# An antibody Fv against a helix-turn-helix protein

A lysine projects from one helix of the target, a helix-turn-helix protein from Sphingobacteriaceae, toward a run of aspartates in the antibody's light chain. All structures and binding outcomes here were computed, and none was checked by experiment.

Target sequence: MTNATGLKIKAIAANIRNKREKKNYTQEYLAYKLSISQNAYSKIELGYTKITLERLFQIAEILEVDAVSLINSD

Starting antibody: VH: QVQLQQSGAELAKPGASVNLSCKASGYTFTDFYMHWVKQRPGQGLEWIGYISAKYGYISYNQQFKDKATLTADKSSSTAYMQLSRLTYEDSSVYYCARFDQIIGDGFYEEVVWGTGTTVTVSS VL: DVLMTQIPLSLPVSLGDQASISCRSSQNLDDDDDNYDFEWYLQKPGQSPKLLIYKVSSRASGVPDRFSGSGSGTDFTLKISRVEAEDLGVYYCFQSFMLPLTFGSGTKLEIK

Backbone model:
Amino acid sequence: MTNATGLKIKAIAANIRNKREKKNYTQEYLAYKLSISQNAYSKIELGYTKITLERLFQIAEILEVDAVSLINSD
Amino acid sequence: QVQLQQSGAELAKPGASVNLSCKASGYTFTDFYMHWVKQRPGQGLEWIGYISAKYGYISYNQQFKDKATLTADKSSSTAYMQLSRLTYEDSSVYYCARFDQIIGDGFYEEVVWGTGTTVTVSS
Amino acid sequence: DVLMTQIPLSLPVSLGDQASISCRSSQNLDDDDDNYDFEWYLQKPGQSPKLLIYKVSSRASGVPDRFSGSGSGTDFTLKISRVEAEDLGVYYCFQSFMLPLTFGSGTKLEIK
């Protein structure tokens, strides 16, 4: 467990938030589409929870972006 | 102090509708979801759904989507639930509740239940 | 829908006994093990439910330390080390991870 890994997880969470905000979607909308509570979704964007690959692809689909763009935020 | 004050008992006939209210105080009403829960006499708790007064999002338990209609009035800090096409199966206590919630990066862990409203459906 | 299965449905005890209530969810309640959206409630006769335990094992304010929660994965347990008269009522487990939110069927803790 390293600061580098933790920083990458937080960066992915921030990318998800950024892409959602650019689409003018709310966290409630994402939570609704994922069929999870808004609290569960908020934890993803705050980087408080480990995200599965399945969840990442689901979020990318809802946001209409390539999942790779959520990983690489250059 | 956070309080949820529910409207008084309702007596209705089969086929009618009733409107239940839940007035919130002690917090910013629009920042939180309001949940509704059904409990038949001597039985367990069933989640009906929630409403976000700020954004107007509503989520229903599928069991209740044709039974319950959730609304909210921001100006009076009051949530409402209409129960339609009442049957004897709708006789229950109905609670409103505020569960814990994450807003932005804030954690609001206070769970508050309303006092409950008894609905009795009889001919 | 996440099914919450409680065992037992009725738990007769003598005062001072240890009591144990189990709850099993039909699926994992979080994407990782230390962030479960899982709670225990107690409802006494004629009252609204009251929160006892949140996040599997954290006691709510004012809850005596004779109450303890544990569990991981899909299996969760509430224990009462020494039952007192004020502990009688119906206990519900509750998941707030997936929509629709779901309660367990309840466990009635009552005197033999």
């Amino acid at each position: 467990m390293t600061n580098a890994t933790g920083l990458k997880i937080k960066a992915i969470a921030a990318n998800i938030r950024n892409k959602r905000e650019k689409k003018n979607y709310t966290q409630e909308y994402l939570a609704y589409k994922l069929s999870i509570s808004q609290n569960a979704y908020s934890k993803i964007e705050l980087g408080y929870t480990k995200i599965t690959l399945e969840r990442l692809f689901q979020i990318a689909e809802i946001l209409e972006v390539d999942a790779v763009s959520l990983i690489n935020s250059d | 102090q956070v309080q949820l004050q529910q409207s008084g008992a309702e007596l209705a006939k089969p086929g009618a509708s009733v409107n239940l209210s839940c007035k919130a105080s002690g917090y910013t009403f629009t920042d939180f979801y309001m949940h509704w829960v059904k409990q038949r006499p001597g039985q367990g708790l069933e989640w009906i759904g929630y409403i976000s007064a700020k954004y107007g999002y509503i989520s229903y338990n599928q069991q209740f989507k044709d039974k319950a209609t959730l609304t909210a009035d921001k100006s009076s800090s009051t949530a409402y639930m209409q129960l339609s096409r009442l049957t004897y199966e709708d006789s229950s206590v109905y609670y409103c509740a505020r569960f814990d919630q994450i807003i932005g990066d804030g954690f609001y862990e206070e769970v508050v239940w309303g006092t409950g409203t008894t609905v009795t459906v009889s001919s | 829908d996440v099914l919450m299965t409680q065992i037992p449905l009725s738990l007769p005890v003598s005062l001072g006994d240890q009591a144990s209530i189990s709850c099993r969810s039909s699926q994992n309640l979080d994407d990782d093990d230390d962030n479960y959206d899982f709670e225990w409630y107690l409802q006494k006769p004629g009252q609204s439910p009251k929160l006892l335990i949140y996040k599997v094992s954290s006691r709510a304010s004012g809850v005596p330390d004779r109450f303890s929660g544990s569990g991981s994965g899909t299996d969760f347990t509430l224990k009462i080390s020494r039952v007192e008269a004020e502990d009688l009522g119906v206990y519900y487990c509750f998941q707030s991870f997936m929509l629709p939110l779901t309660f367990g069927s309840g466990t009635k803790l009552e005197i033999k």

Residues are numbered sequentially along each chain. Antibody residues are marked heavy or light, and unmarked ones belong to the target. Each mutant was built on the baseline, the best design up to that point.

## The rim around E28

The first mutant combined heavy Y33→L in CDR-H1 with light L99→F in CDR-L3. The tyrosine had rested against E28 and Q38, while the leucine lay against S35 and I36 and shared a backbone hydrogen bond with S35. The model suggested that the pair left affinity lower than before. No reliable pose emerged, and neither substitution could be singled out.

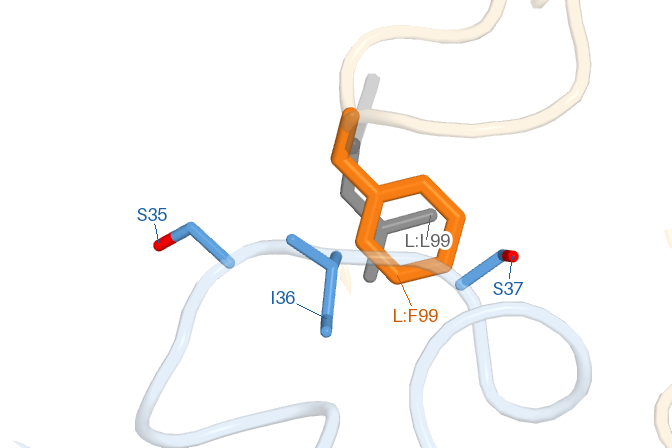
Light L99→F beside S35, I36 and S37, with the old side chain gray, the new one orange and target residues blue. Only one of the repeated predictions is pictured each time, with dashes for its possible hydrogen bonds; some don't hold up in repeat predictions, and the text doesn't count them.

Heavy Y57→L replaced a CDR-H2 tyrosine that hydrogen-bonded to T26 and packed against T26 and E28. Once it was introduced, the predicted interaction persisted essentially unaltered, and the baseline was kept. Leucine touched only E28, suggesting that the bond to T26 was dispensable.

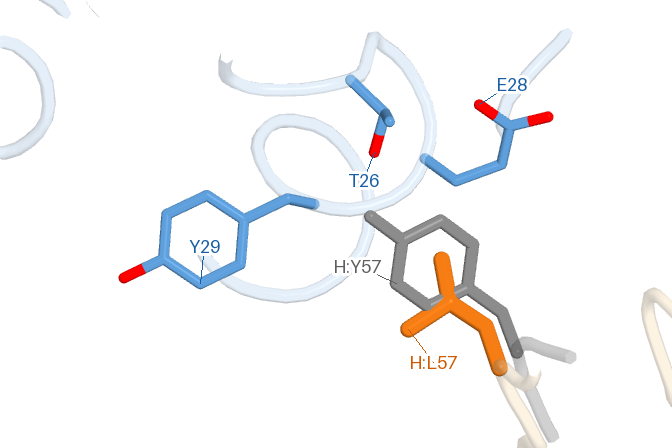
Heavy Y57→L with T26, E28 and Y29.

## K43 and the flanking contacts

Light D32→A and light D37→P came together in CDR-L1. The first aspartate had touched K50 and hydrogen-bonded to its backbone, and the second formed a salt bridge with K43. Relative to the baseline, the pair sharply lowered predicted affinity. The complex could not be modelled with confidence. Lost charge or a loop distorted by proline could each have been responsible.

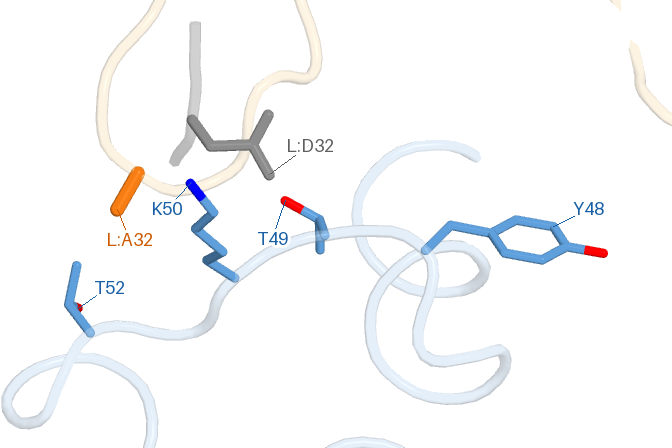
Light D32→A, overlaid on the earlier pose, with Y48, T49, K50 and T52.

Heavy Y57→L returned alongside heavy I102→L in CDR-H3. Besides the tyrosine's contacts with T26 and E28, this involved an isoleucine that lay against N39, S42 and K43 and hydrogen-bonded through its backbone to Q38 and N39. With both in place, predicted binding was much weaker, with no dependable pose. Because heavy Y57→L alone had been neutral, suspicion fell on heavy L102, whose different branching may have fitted the helix poorly.

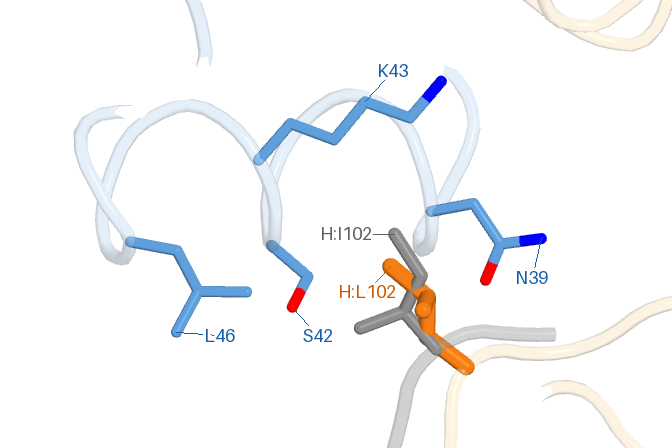
Heavy I102→L with N39, S42, K43 and L46.

Heavy Y57→Q changed the same tyrosine beside T26 and E28, while light M98→P replaced a CDR-L3 methionine that only grazed S35 and I36. The pair greatly hindered modelled binding and left the pose uncertain. Glutamine offered less nonpolar surface, and proline could have strained a loop that bound through its backbone, but their effects were not separable.

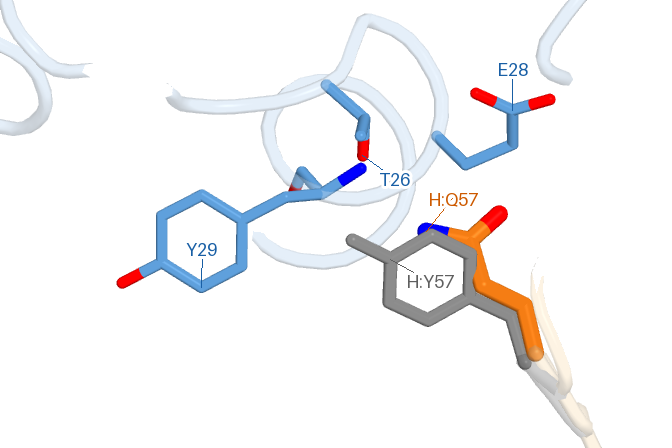
Heavy Y57→Q, overlaid on the earlier pose, with T26, E28 and Y29.

Light D37→S altered only the aspartate paired with K43. The model suggested that it left affinity far lower than before, and gave no trustworthy pose. Serine is short and uncharged, so the salt bridge was probably an important anchor.

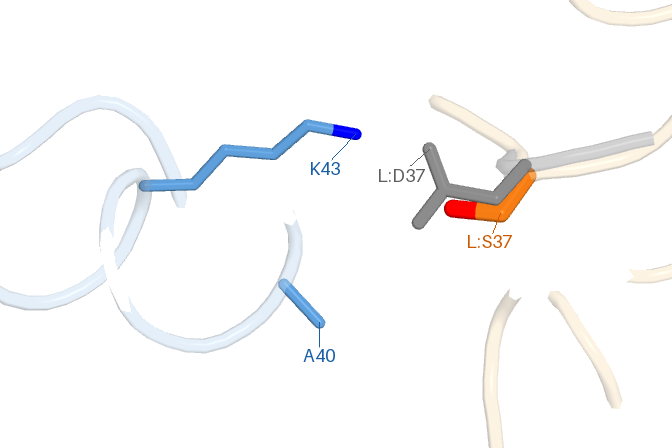
Light D37→S, overlaid on the earlier pose, with A40 and K43.

## The helix from Q38 to L46 and its surroundings

Light F97→L changed a CDR-L3 residue that packed against A40 and shared a backbone hydrogen bond with S37. Once it was introduced, the predicted interaction strengthened, and this mutant became the baseline. Leucine kept the backbone bond but no longer reached A40. Elsewhere, heavy F107 met L46 and light D31 formed a salt bridge with K43, so the smaller side chain may have let neighbouring loops settle more favorably.

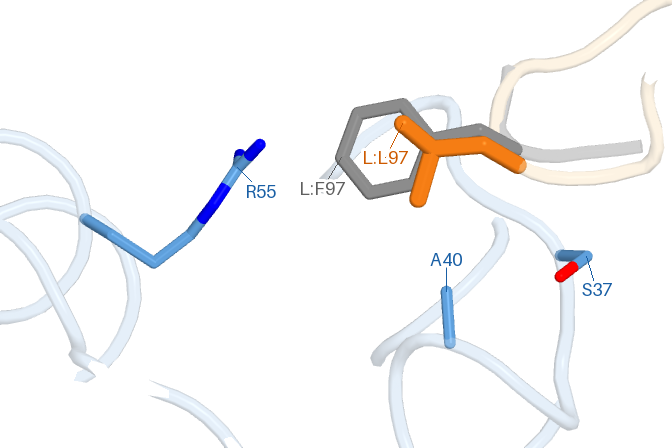
Light F97→L with S37, A40 and R55.

Heavy G104→E added a charged side chain where a CDR-H3 glycine had skimmed R17, S42 and L46. Against the new baseline, it steeply lowered predicted affinity. No convincing pose remained, perhaps because the loop needed glycine's small size or flexibility.

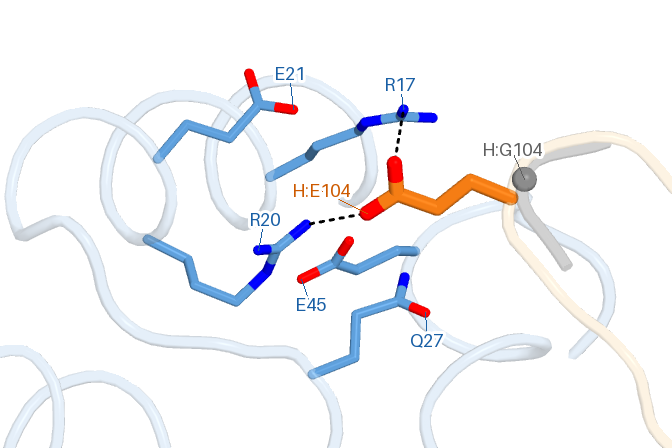
Heavy G104→E with R17, R20, E21, Q27 and E45.

Heavy Y33→P replaced a tyrosine that now both hydrogen-bonded to and packed against E28 and Q38. With proline in place, predicted binding was far weaker, and the pose was unresolved. Proline could not supply those hydrogen bonds and may also have bent the backbone.

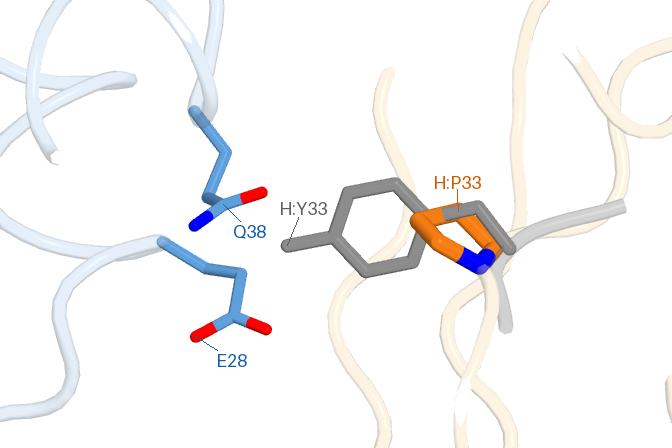
Heavy Y33→P, overlaid on the earlier pose, with E28 and Q38.

Heavy Y57→N changed a ring that in this baseline simply leaned on E28. It severely hindered modelled binding, yielding no reliable pose. Since leucine had been tolerated, this position seemed to need nonpolar bulk that asparagine lacked.

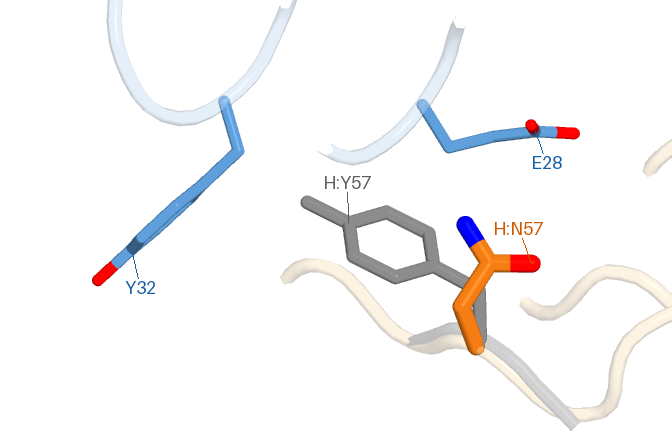
Heavy Y57→N, overlaid on the earlier pose, with E28 and Y32.

## CDR-L3 and CDR-H3

Light L97→Y and light M98→E changed the residue backbone-bonded to S37 and its neighbour at the edge of S35 and I36. The model suggested that they left affinity lower than before. Tyrosine kept the backbone bond, touched I36 and A40, and hydrogen-bonded to R55, while glutamate remained peripheral. Heavy D105 gained a salt bridge to R17, but light D31 lost its bridge to K43 and light L99 its packing on S35. The new contacts apparently did not repay those losses.

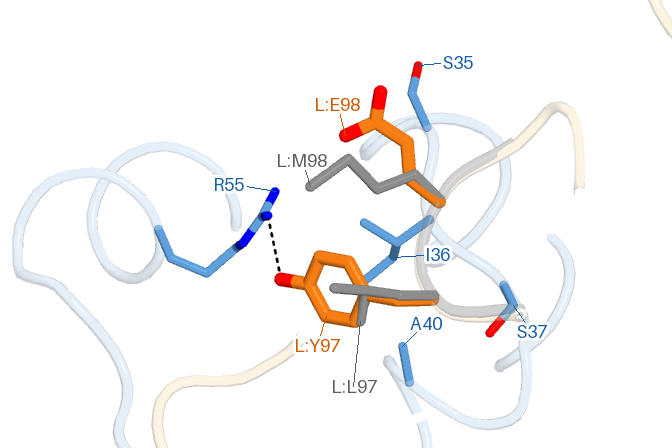
Light L97→Y and light M98→E with S35, I36, S37, A40 and R55.

Heavy G104→E was next paired with heavy F107→K, changing the glycine near R17, S42 and L46 and a ring lying against L46 and Y48. Once both were introduced, the predicted interaction weakened greatly, with no credible pose. The glutamate had done as much alone, so the lysine's effect stayed unknown.

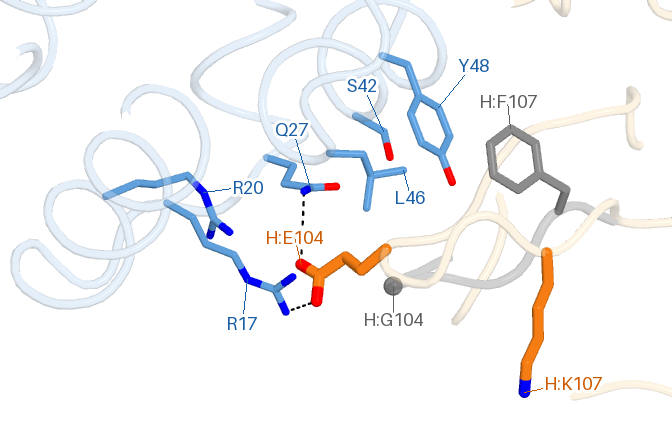
Heavy G104→E and heavy F107→K with R17, R20, Q27, S42, L46 and Y48.

Heavy I102→V shortened the side chain against N39, S42 and K43, and light L97→I reshaped the residue bonded to S37. Together they lowered predicted affinity relative to the baseline. Both positions kept their contacts, but the bridge from light D31 to K43 disappeared. That loss may have mattered, although the contacts did not reveal which substitution caused it.

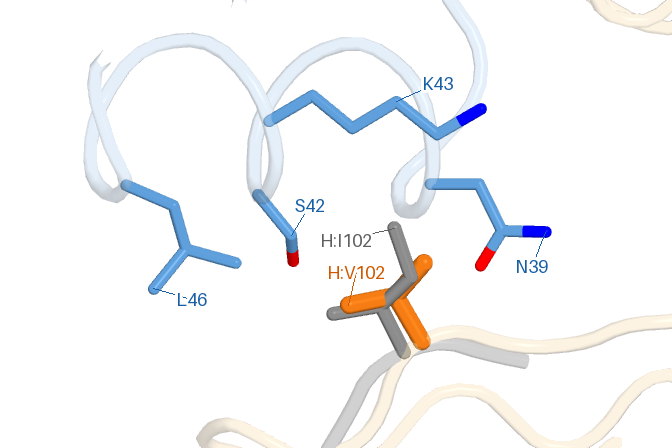
Heavy I102→V with N39, S42, K43 and L46.

## Q38 and the E28 helix

Heavy Y33→Q replaced the ring that packed against and hydrogen-bonded to E28 and Q38. With glutamine in place, predicted binding was stronger, and the substitution joined the baseline. Heavy Q33 kept a hydrogen bond to Q38, heavy Q101 gained one, and heavy Y50 came against E28. A slimmer polar side chain probably preserved the pairing while making room for its neighbours.

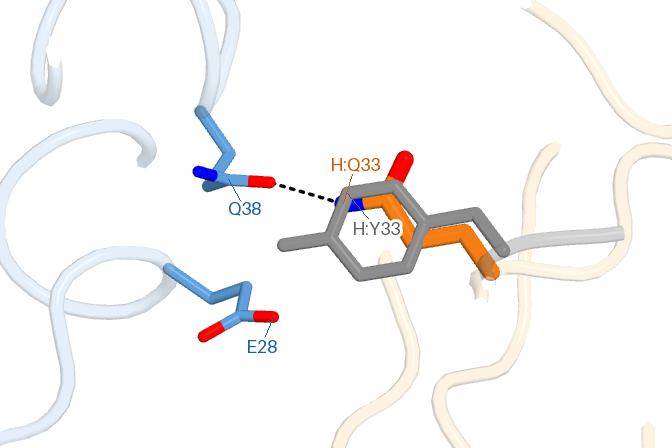
Heavy Y33→Q with E28 and Q38.

Heavy I102→T and heavy G104→N changed the isoleucine against N39, S42 and K43 and the glycine near S42 and L46. The pair strongly hindered modelled binding. The pose shifted: threonine bonded to Q38 but lacked the old packing and the bond to N39, and asparagine brushed Q27. Heavy S52 gained a hydrogen bond to E28, but heavy Y50 lost E28, heavy Q101 lost Q38 and heavy F107 lost L46. Either substitution could have unseated CDR-H3.

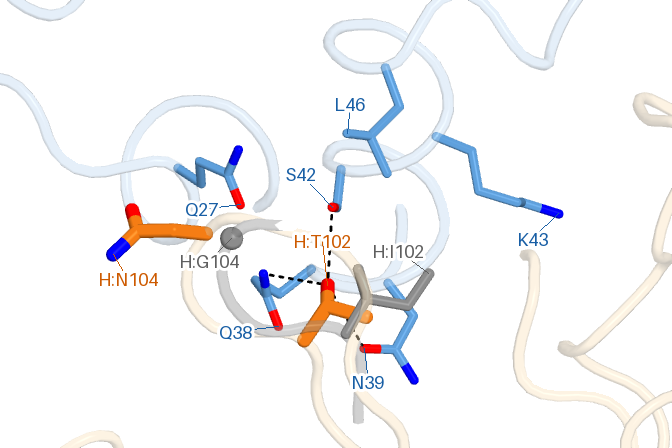
Heavy I102→T and heavy G104→N with Q27, Q38, N39, S42, K43 and L46.

Heavy Y57→F removed the hydroxyl from a ring now against E28 and Y29, while light M98→Y replaced the methionine grazing S35, I36 and S37. The model suggested that they left affinity higher than before, and both were kept. Phenylalanine additionally reached Y32 and tyrosine packed against I36, although heavy F107 lost L46. Broader nonpolar contact plausibly helped, but neither substitution was tested alone.

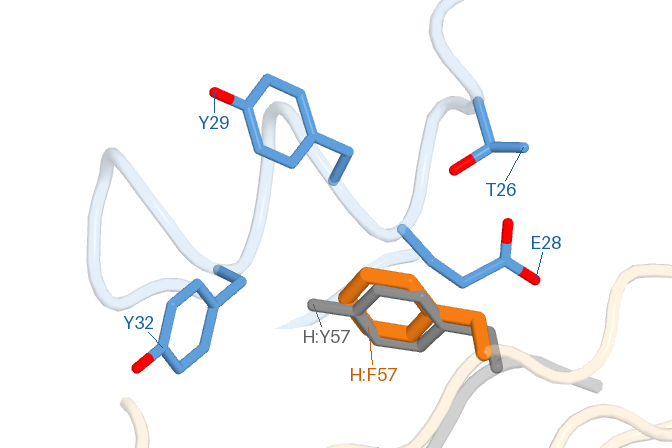
Heavy Y57→F with T26, E28, Y29 and Y32.

## What the target wants

The best design carried heavy Y33→Q, heavy Y57→F, light F97→L and light M98→Y. Its interface was confidently modelled, and its predicted binding far exceeded that of the start.

Final antibody: VH: QVQLQQSGAELAKPGASVNLSCKASGYTFTDFQMHWVKQRPGQGLEWIGYISAKYGFISYNQQFKDKATLTADKSSSTAYMQLSRLTYEDSSVYYCARFDQIIGDGFYEEVVWGTGTTVTVSS VL: DVLMTQIPLSLPVSLGDQASISCRSSQNLDDDDDNYDFEWYLQKPGQSPKLLIYKVSSRASGVPDRFSGSGSGTDFTLKISRVEAEDLGVYYCFQSLYLPLTFGSGTKLEIK

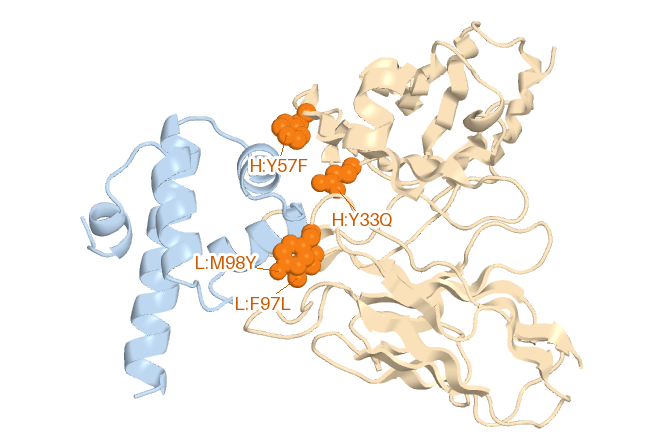
The whole final complex, with the target pale blue, the antibody pale orange and changed side chains as orange spheres.

The predictions favored acidic partners for K43 at light 37 and probably light 31, and glutamine facing Q38 at heavy 33. Against the central helix they favored isoleucine at heavy 102, with glycine kept at heavy 104. The surface of E28, Y29 and Y32 suited a large nonpolar residue at heavy 57. CDR-L3 held S35 and S37 through backbone hydrogen bonds and did best with leucine at light 97 and, less certainly, tyrosine at light 98.

The predictions argued against removing the charge at light 37, or placing asparagine at heavy 57, proline at heavy 33 or glutamate at heavy 104. Even conservative replacements at heavy 102 appeared risky, though none was tested alone.